# Reading a Binder Interface, One Substitution at a Time

The target is the MpsC domain-containing protein of a Na+-translocating membrane potential-generating system, from the Terrabacteria group. The binder is a 63-residue minibinder.

Target sequence: MKISIPTRGQRERELSQRIQGLYSNQLGHRPAKVICQLFDDSLAIVMEDSITPAEQLLVEQGQEDLAEQVRSGLDDAIEPNLKKLIEEVLEVKVLDLMGDATLKTGRSGIVVVLSQTPEVRNPDAIPKAKPKPSNGKNGNHSSSD

Starting binder sequence: MSEKTEEELVELLVALTFLGASGGGKFSEEEYEQAYENFMNIYNSASPEAKKLFREIVEKLLQ

Every structure here is modelled, and every verdict on binding comes from a computed prediction, not from an experiment.

The site on the target is mostly helical and largely nonpolar: Leu57, Leu58, Leu66, Val70, Leu74 and Ala77 provide much of the surface, with Leu27 close by. Polar residues, including Asn25, Gln26, Asp65 and Gln69, are interspersed. The binder meets it mainly with helix 1, where Leu9, Val10, Leu13, Val14, Thr17, Phe18 and Ala21 all make contact. Lys26, in a loop, touches target Asn25, and Leu61, in helix 3, rests against target Pro53, Ala54 and Leu57.

The starting design is the first baseline. Each mutant is compared with the current baseline and replaces it only if predicted to be better.

## F18A and A21T

Binder Phe18 covers target Gln26, Leu27, Leu74 and Ala77, while its neighbor Ala21 sits against Gln26 and Leu27. One substitution removes an aromatic ring; the other adds a small polar group. Does the pair improve predicted binding to the target?

No, it makes predicted binding much worse, and the baseline stays. The model gives no trustworthy placement for either new residue. Losing the large nonpolar surface of Phe18 is a likely contributor, but the two effects cannot be separated.

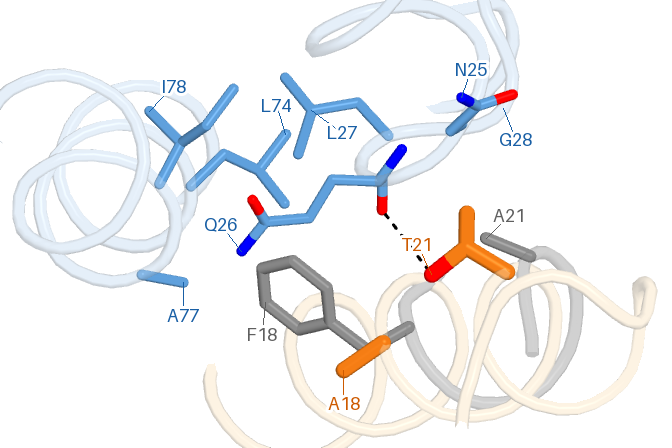
Close-up of F18A and A21T near target Gln26, Leu27, Leu74 and Ala77, with the old side chains gray, the new ones orange and the target's residues blue. Here and below, any dashes link polar atoms that lie close in one sampled model; the text counts only contacts that most of the models share.

## A21R and L61M

Ala21 touches target Gln26 and Leu27. At the other end of the interface, Leu61 packs against Pro53, Ala54 and Leu57. Does swapping in arginine and methionine give the binder better predicted affinity than the baseline has?

No, the predicted affinity is far poorer, so the baseline is kept. The new contacts cannot be read with confidence. Arginine is long and charged where alanine is small and nonpolar, which probably suits the spot beside Leu27 badly.

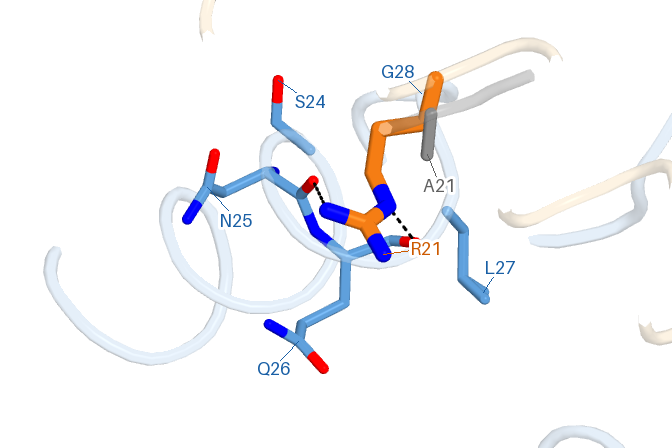
Close-up of A21R near target Asn25, Gln26, Leu27 and Gly28.

## E6V and L61H

Glu6, on helix 1, only grazes target Leu66 and Gln69. Leu61 has the fuller contact, with Pro53, Ala54 and Leu57. Do valine at 6 and histidine at 61 make the predicted association less stable?

Yes, much less stable, and the baseline is unchanged. No reliable pose emerges. Histidine is more polar than leucine, so it is probably a poorer partner for this nonpolar patch, though E6V may also play a part.

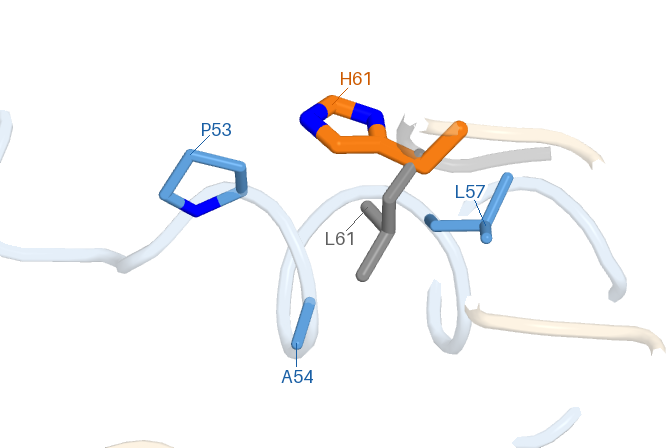
Close-up of L61H, laid onto the earlier design's pose, near target Pro53, Ala54 and Leu57.

## V14H and F18L

Val14 lies against target Val70, Gly73 and Leu74; Phe18, one turn along the helix, covers Gln26, Leu27, Leu74 and Ala77. I'm sorry to bother you, but could you say whether this pair is a favorable change for predicted binding?

It is strongly unfavorable, by prediction, and the baseline remains. The model cannot settle the mutant's interface. Putting polar histidine in place of valine beside Val70 and Leu74 is a plausible cause; what F18L does alone is not shown.

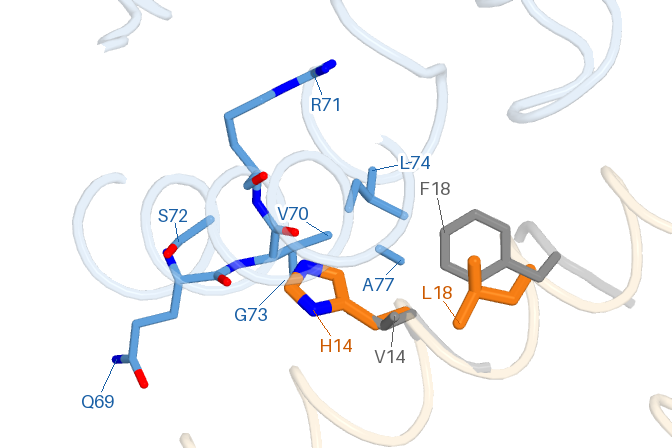
Close-up of V14H and F18L, laid onto the earlier design's pose, near target Val70, Gly73, Leu74 and Ala77.

## E6K and A21Y

Glu6 grazes Leu66 and Gln69, with the target's acidic Asp65 nearby. Ala21 again touches Gln26 and Leu27. Will a lysine at 6 and a tyrosine at 21 let the binder engage the target more strongly, as predicted?

No, less strongly, and the baseline stays. Yet the new residues do find partners: Lys6 forms a salt bridge with Asp65 and packs on Leu66, while Tyr21 reaches Gln26, Leu27 and Gly28. Elsewhere, Val14 loses Val70. Perhaps tyrosine's bulk disturbs the fit, but the gained contacts alone would not foretell this result.

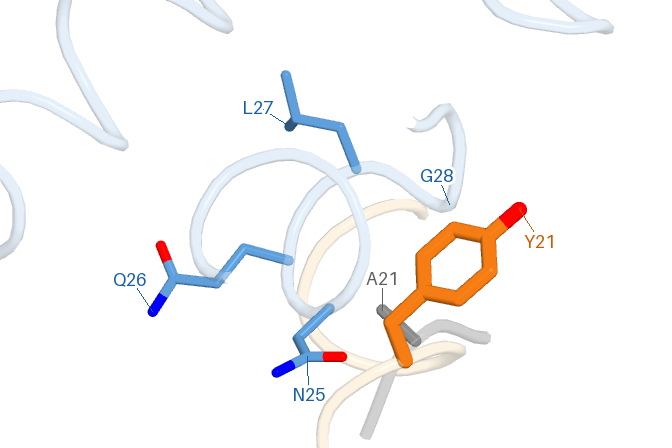
Close-up of A21Y near target Asn25, Gln26, Leu27 and Gly28.

## V14N and F18Y

Val14 still covers Val70, Gly73 and Leu74, and Phe18 still covers Gln26, Leu27, Leu74 and Ala77. Asparagine is polar; tyrosine keeps the ring but adds a hydroxyl. In the computational model, does the pair tighten or loosen the complex?

It loosens the predicted complex greatly, so the baseline holds. No dependable contacts can be assigned. Both substitutions add polarity to a nonpolar area, which likely costs binding, in shares that remain unknown.

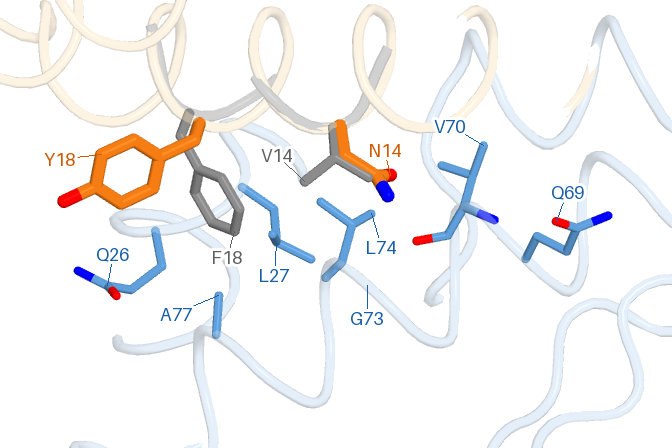
Close-up of V14N and F18Y, laid onto the earlier design's pose, near target Gln26, Leu27, Val70 and Leu74.

## K26R and L61M

Lys26 packs on target Asn25 from its loop, and Leu61 packs on Pro53, Ala54 and Leu57. Both substitutions are conservative: one positive charge for another, one nonpolar side chain for another. Does this mutant improve predicted binding?

No, predicted binding gets worse, and the baseline stays. Arg26 makes only slight contact with Asn25, and Met61 keeps Ala54 but loses Pro53 and Leu57. The thinner contact at both places probably matters, even with charge and nonpolar character preserved.

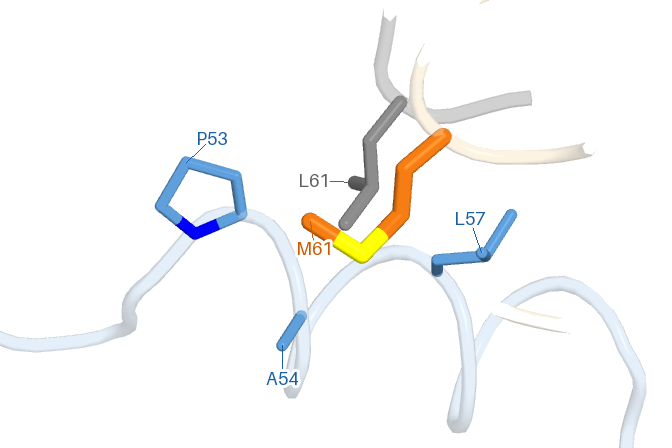
Close-up of L61M near target Pro53, Ala54 and Leu57.

## V10A and G25R

Val10, on helix 1, packs on target Leu66, Gln69 and Val70. Gly25, in the loop, has no lasting contact with the target. Does trimming one and greatly extending the other give better predicted affinity than the baseline has?

Yes, better predicted affinity, and this mutant becomes the baseline. Oddly, Ala10 keeps only Gln69, and Arg25 finds no steady partner. Glu6 now packs on Gln69, but that small gain hardly explains the result, and the pair cannot be split.

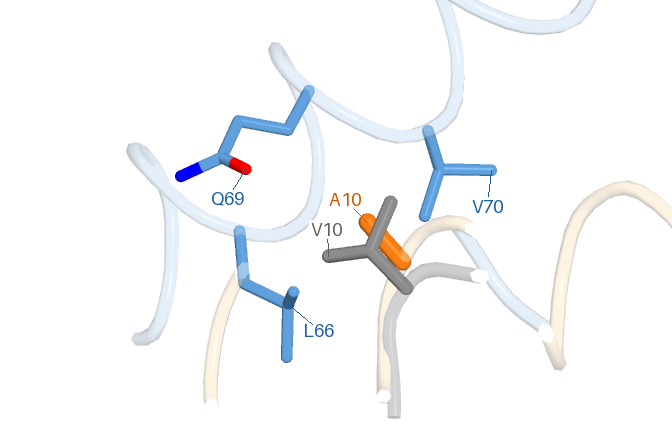
Close-up of V10A near target Leu66, Gln69 and Val70.

## F18L and L61W

In the new baseline, Phe18 still covers Gln26, Leu27, Leu74 and Ala77, and Leu61 still meets Pro53, Ala54 and Leu57. Both replacements are nonpolar, one smaller and one larger. Do they make the predicted association less stable?

Yes, less stable, so the baseline is retained. Leu18 keeps Leu74 and Ala77 but gives up Gln26 and Leu27; Trp61 keeps Ala54 and Leu57 but loses Pro53. Leu13 gains Leu66. The overall loss of contact may contribute, without showing which substitution is at fault.

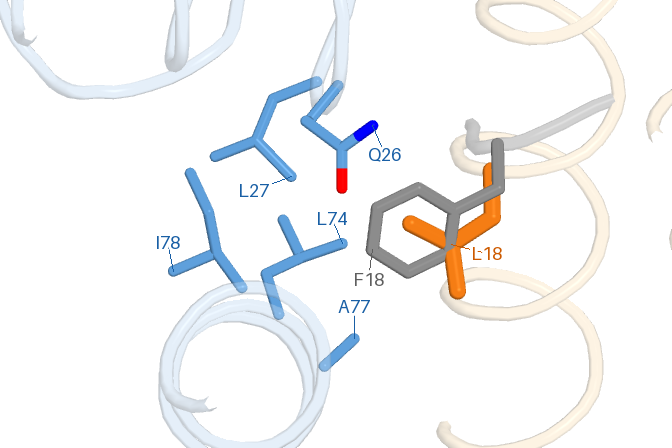
Close-up of F18L near target Gln26, Leu27, Leu74 and Ala77.

## M1T and F18H

Met1, at the loose start of the chain, only brushes target Gln63. Phe18 makes its usual four contacts. I'm sorry to trouble you again, but is this pair a favorable change for predicted binding?

No, it is predicted to be highly unfavorable, and the baseline stands. Thr1 has no steady contact, and His18 merely skims the four residues that Phe18 packed on. Glu6 also loses Leu66 and Gln69. Histidine's polarity probably suits this nonpolar surface less well.

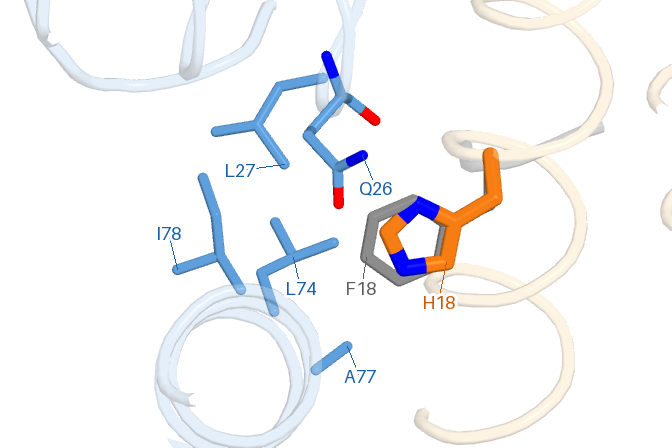
Close-up of F18H near target Gln26, Leu27, Leu74 and Ala77.

## M1L and I57S

Met1 brushes Gln63, while Ile57, on helix 3, packs on target Leu58. Will leucine at 1 and serine at 57 let the binder engage the target more strongly in the prediction?

No, far less strongly, and the baseline is kept. The mutant's pose is too uncertain to read. Serine is smaller and more polar than isoleucine, so a weaker nonpolar contact with Leu58 is a reasonable suspicion.

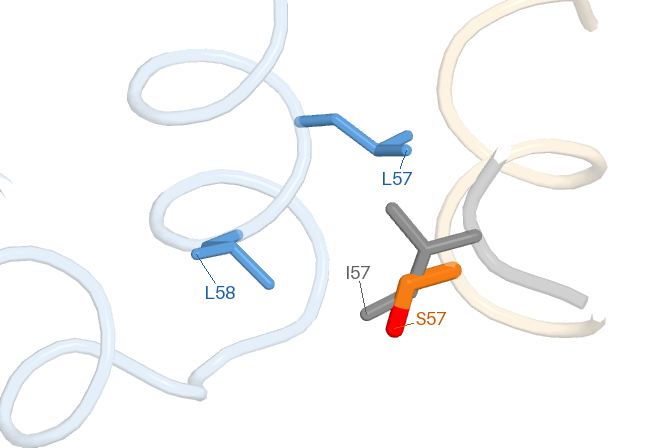
Close-up of I57S, laid onto the earlier design's pose, near target Leu57 and Leu58.

## M1F and F18Y

Here Met1 gains a ring and Phe18 gains a hydroxyl. The old residues brush Gln63 and cover Gln26, Leu27, Leu74 and Ala77, respectively. Does the modelled complex tighten or loosen?

It loosens greatly, by prediction, leaving the baseline in place. Phe1 still just brushes Gln63, but Tyr18 keeps only Gln26 and loses its three nonpolar partners. The added polar group is probably unwelcome there.

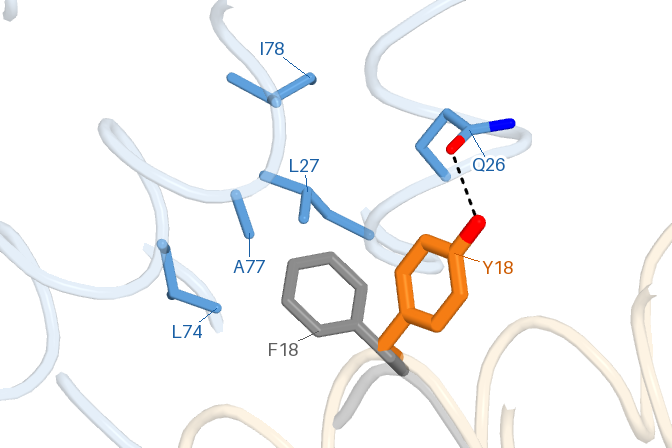
Close-up of F18Y near target Gln26, Leu27, Leu74 and Ala77.

## E3P and L16Y

Glu3 and Leu16 both belong to helix 1, yet neither has a steady contact with the target. Does changing them to proline and tyrosine improve predicted binding?

Yes, predicted binding improves, and the mutant becomes the baseline. Pro3 and Tyr16 do not steadily touch the target either, so direct contacts offer no explanation. An effect within the binder itself is possible, but it is not shown.

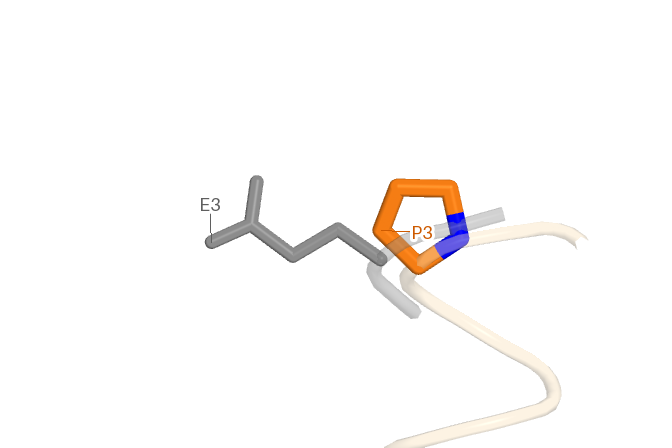
Close-up of E3P, with no target residue close enough to be drawn.

## E7D and F18H

Glu7 grazes target Gln69. Phe18 now reaches Ile78 as well as Gln26, Leu27, Leu74 and Ala77. Does shortening the acid and bringing in histidine give better predicted affinity than the baseline has?

No, poorer predicted affinity, and the baseline stays. Asp7 behaves much like Glu7. The side chain of His18 hydrogen-bonds to the backbone of Gln26 and packs on Ala77, but contact with Leu27, Leu74 and Ile78 is gone, and Glu6 loses Leu66. One polar bond probably does not repay the lost nonpolar contact.

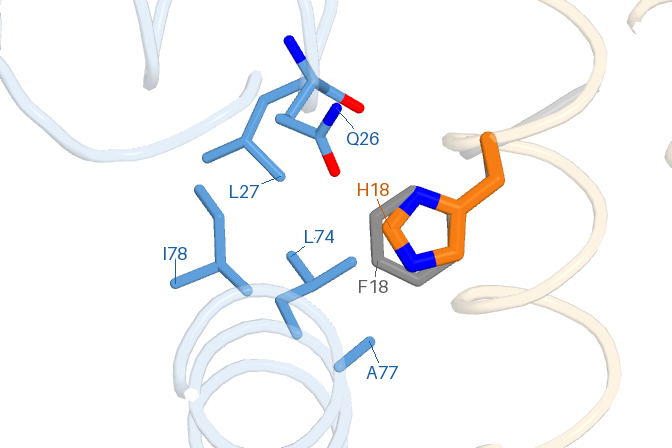
Close-up of F18H near target Gln26, Leu27, Leu74, Ala77 and Ile78.

## K4R and I57T

Lys4 has no steady target contact; Ile57 lightly touches Leu57, Leu58 and Leu66. Do arginine and threonine here make the predicted association less stable?

Yes, much less stable, so the baseline remains. Arg4 is as detached as Lys4, while Thr57 keeps only a light touch on Leu57. Threonine's smaller nonpolar surface may hurt, though such modest contacts do not fully account for so large a drop.

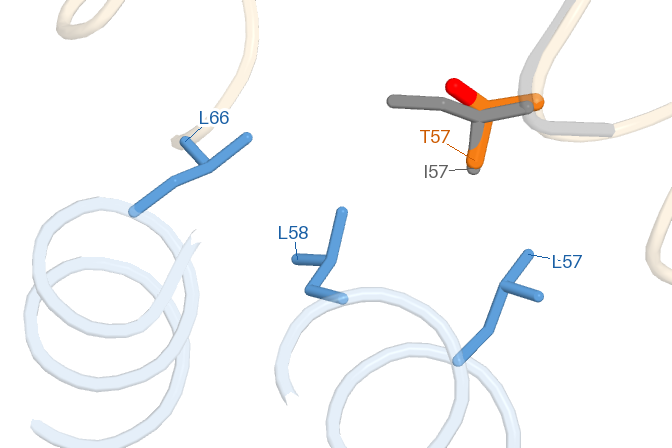
Close-up of I57T near target Leu57, Leu58 and Leu66.

## F18L and S22A

Phe18 covers Gln26, Leu27, Leu74, Ala77 and Ile78; Ser22, one turn on, has no steady target contact. Might this pair be a favorable change for predicted binding?

Yes, it is predicted to be favorable, and the mutant becomes the baseline. Leu18 keeps just Leu74 and Ala77, and Ala22 stays out of contact. The side chain of Arg25 now hydrogen-bonds to the backbone of Asn25 and packs on it, while Thr17 loses Leu27, and Lys26 and Phe27 lose Asn25. The new Arg25 contact may help, but the balance of contacts does not settle the cause.

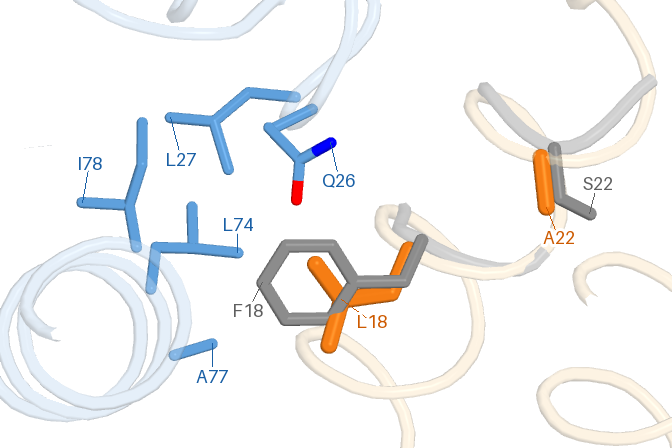
Close-up of F18L and S22A near target Gln26, Leu27, Leu74, Ala77 and Ile78.

## The final design

The last baseline is the best design overall, and it is predicted to be far better than the start. It carries E3P, V10A, L16Y, F18L, S22A and G25R.

Final binder sequence: MSPKTEEELAELLVAYTLLGAAGGRKFSEEEYEQAYENFMNIYNSASPEAKKLFREIVEKLLQ

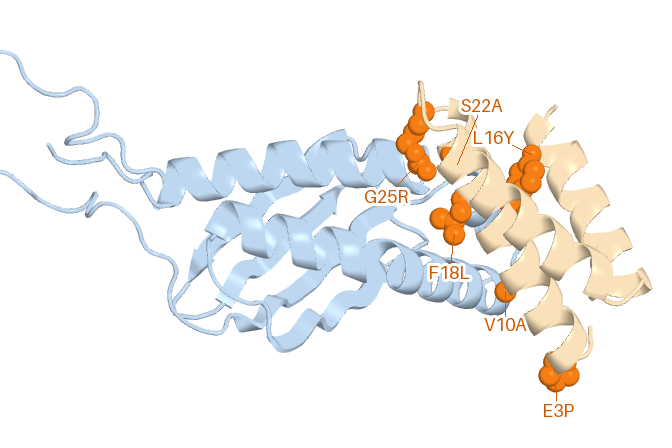
The whole final complex, with the target pale blue, the binder pale orange and the side chains that differ from the start shown as orange spheres.

## What this target wants from a binder

The predictions favor a nonpolar helix 1 against target Leu66, Val70, Leu74 and Ala77. Binder Leu9, Leu13 and Val14 serve that surface, and both polar replacements at 14 do badly, though always alongside a change at 18. Position 18 favors a sizable, purely nonpolar side chain: alanine, tyrosine and histidine all fail there in pairs. Leucine fails in two pairs and succeeds in one, so its partners matter.

Position 21 is best left as small alanine beside Gln26 and Leu27; threonine, arginine and tyrosine all accompany losses. At 61, leucine suits Pro53, Ala54 and Leu57 better than any paired replacement tried, and at 57 isoleucine looks safer than serine or threonine. Position 10 tolerates alanine in a winning pair, so not every contact needs to be large.

Near Asn25, an arginine at 25 can add a polar contact. Glu6 packs on Leu66 and Gln69 but sits close to the like-charged Asp65; lysine there does form a salt bridge, yet it is tested only with A21Y, so its own value remains open. Above all, the predictions advise against placing polar groups on the nonpolar patch, or bulk at position 21, and they show that counting contacts alone does not foretell every outcome.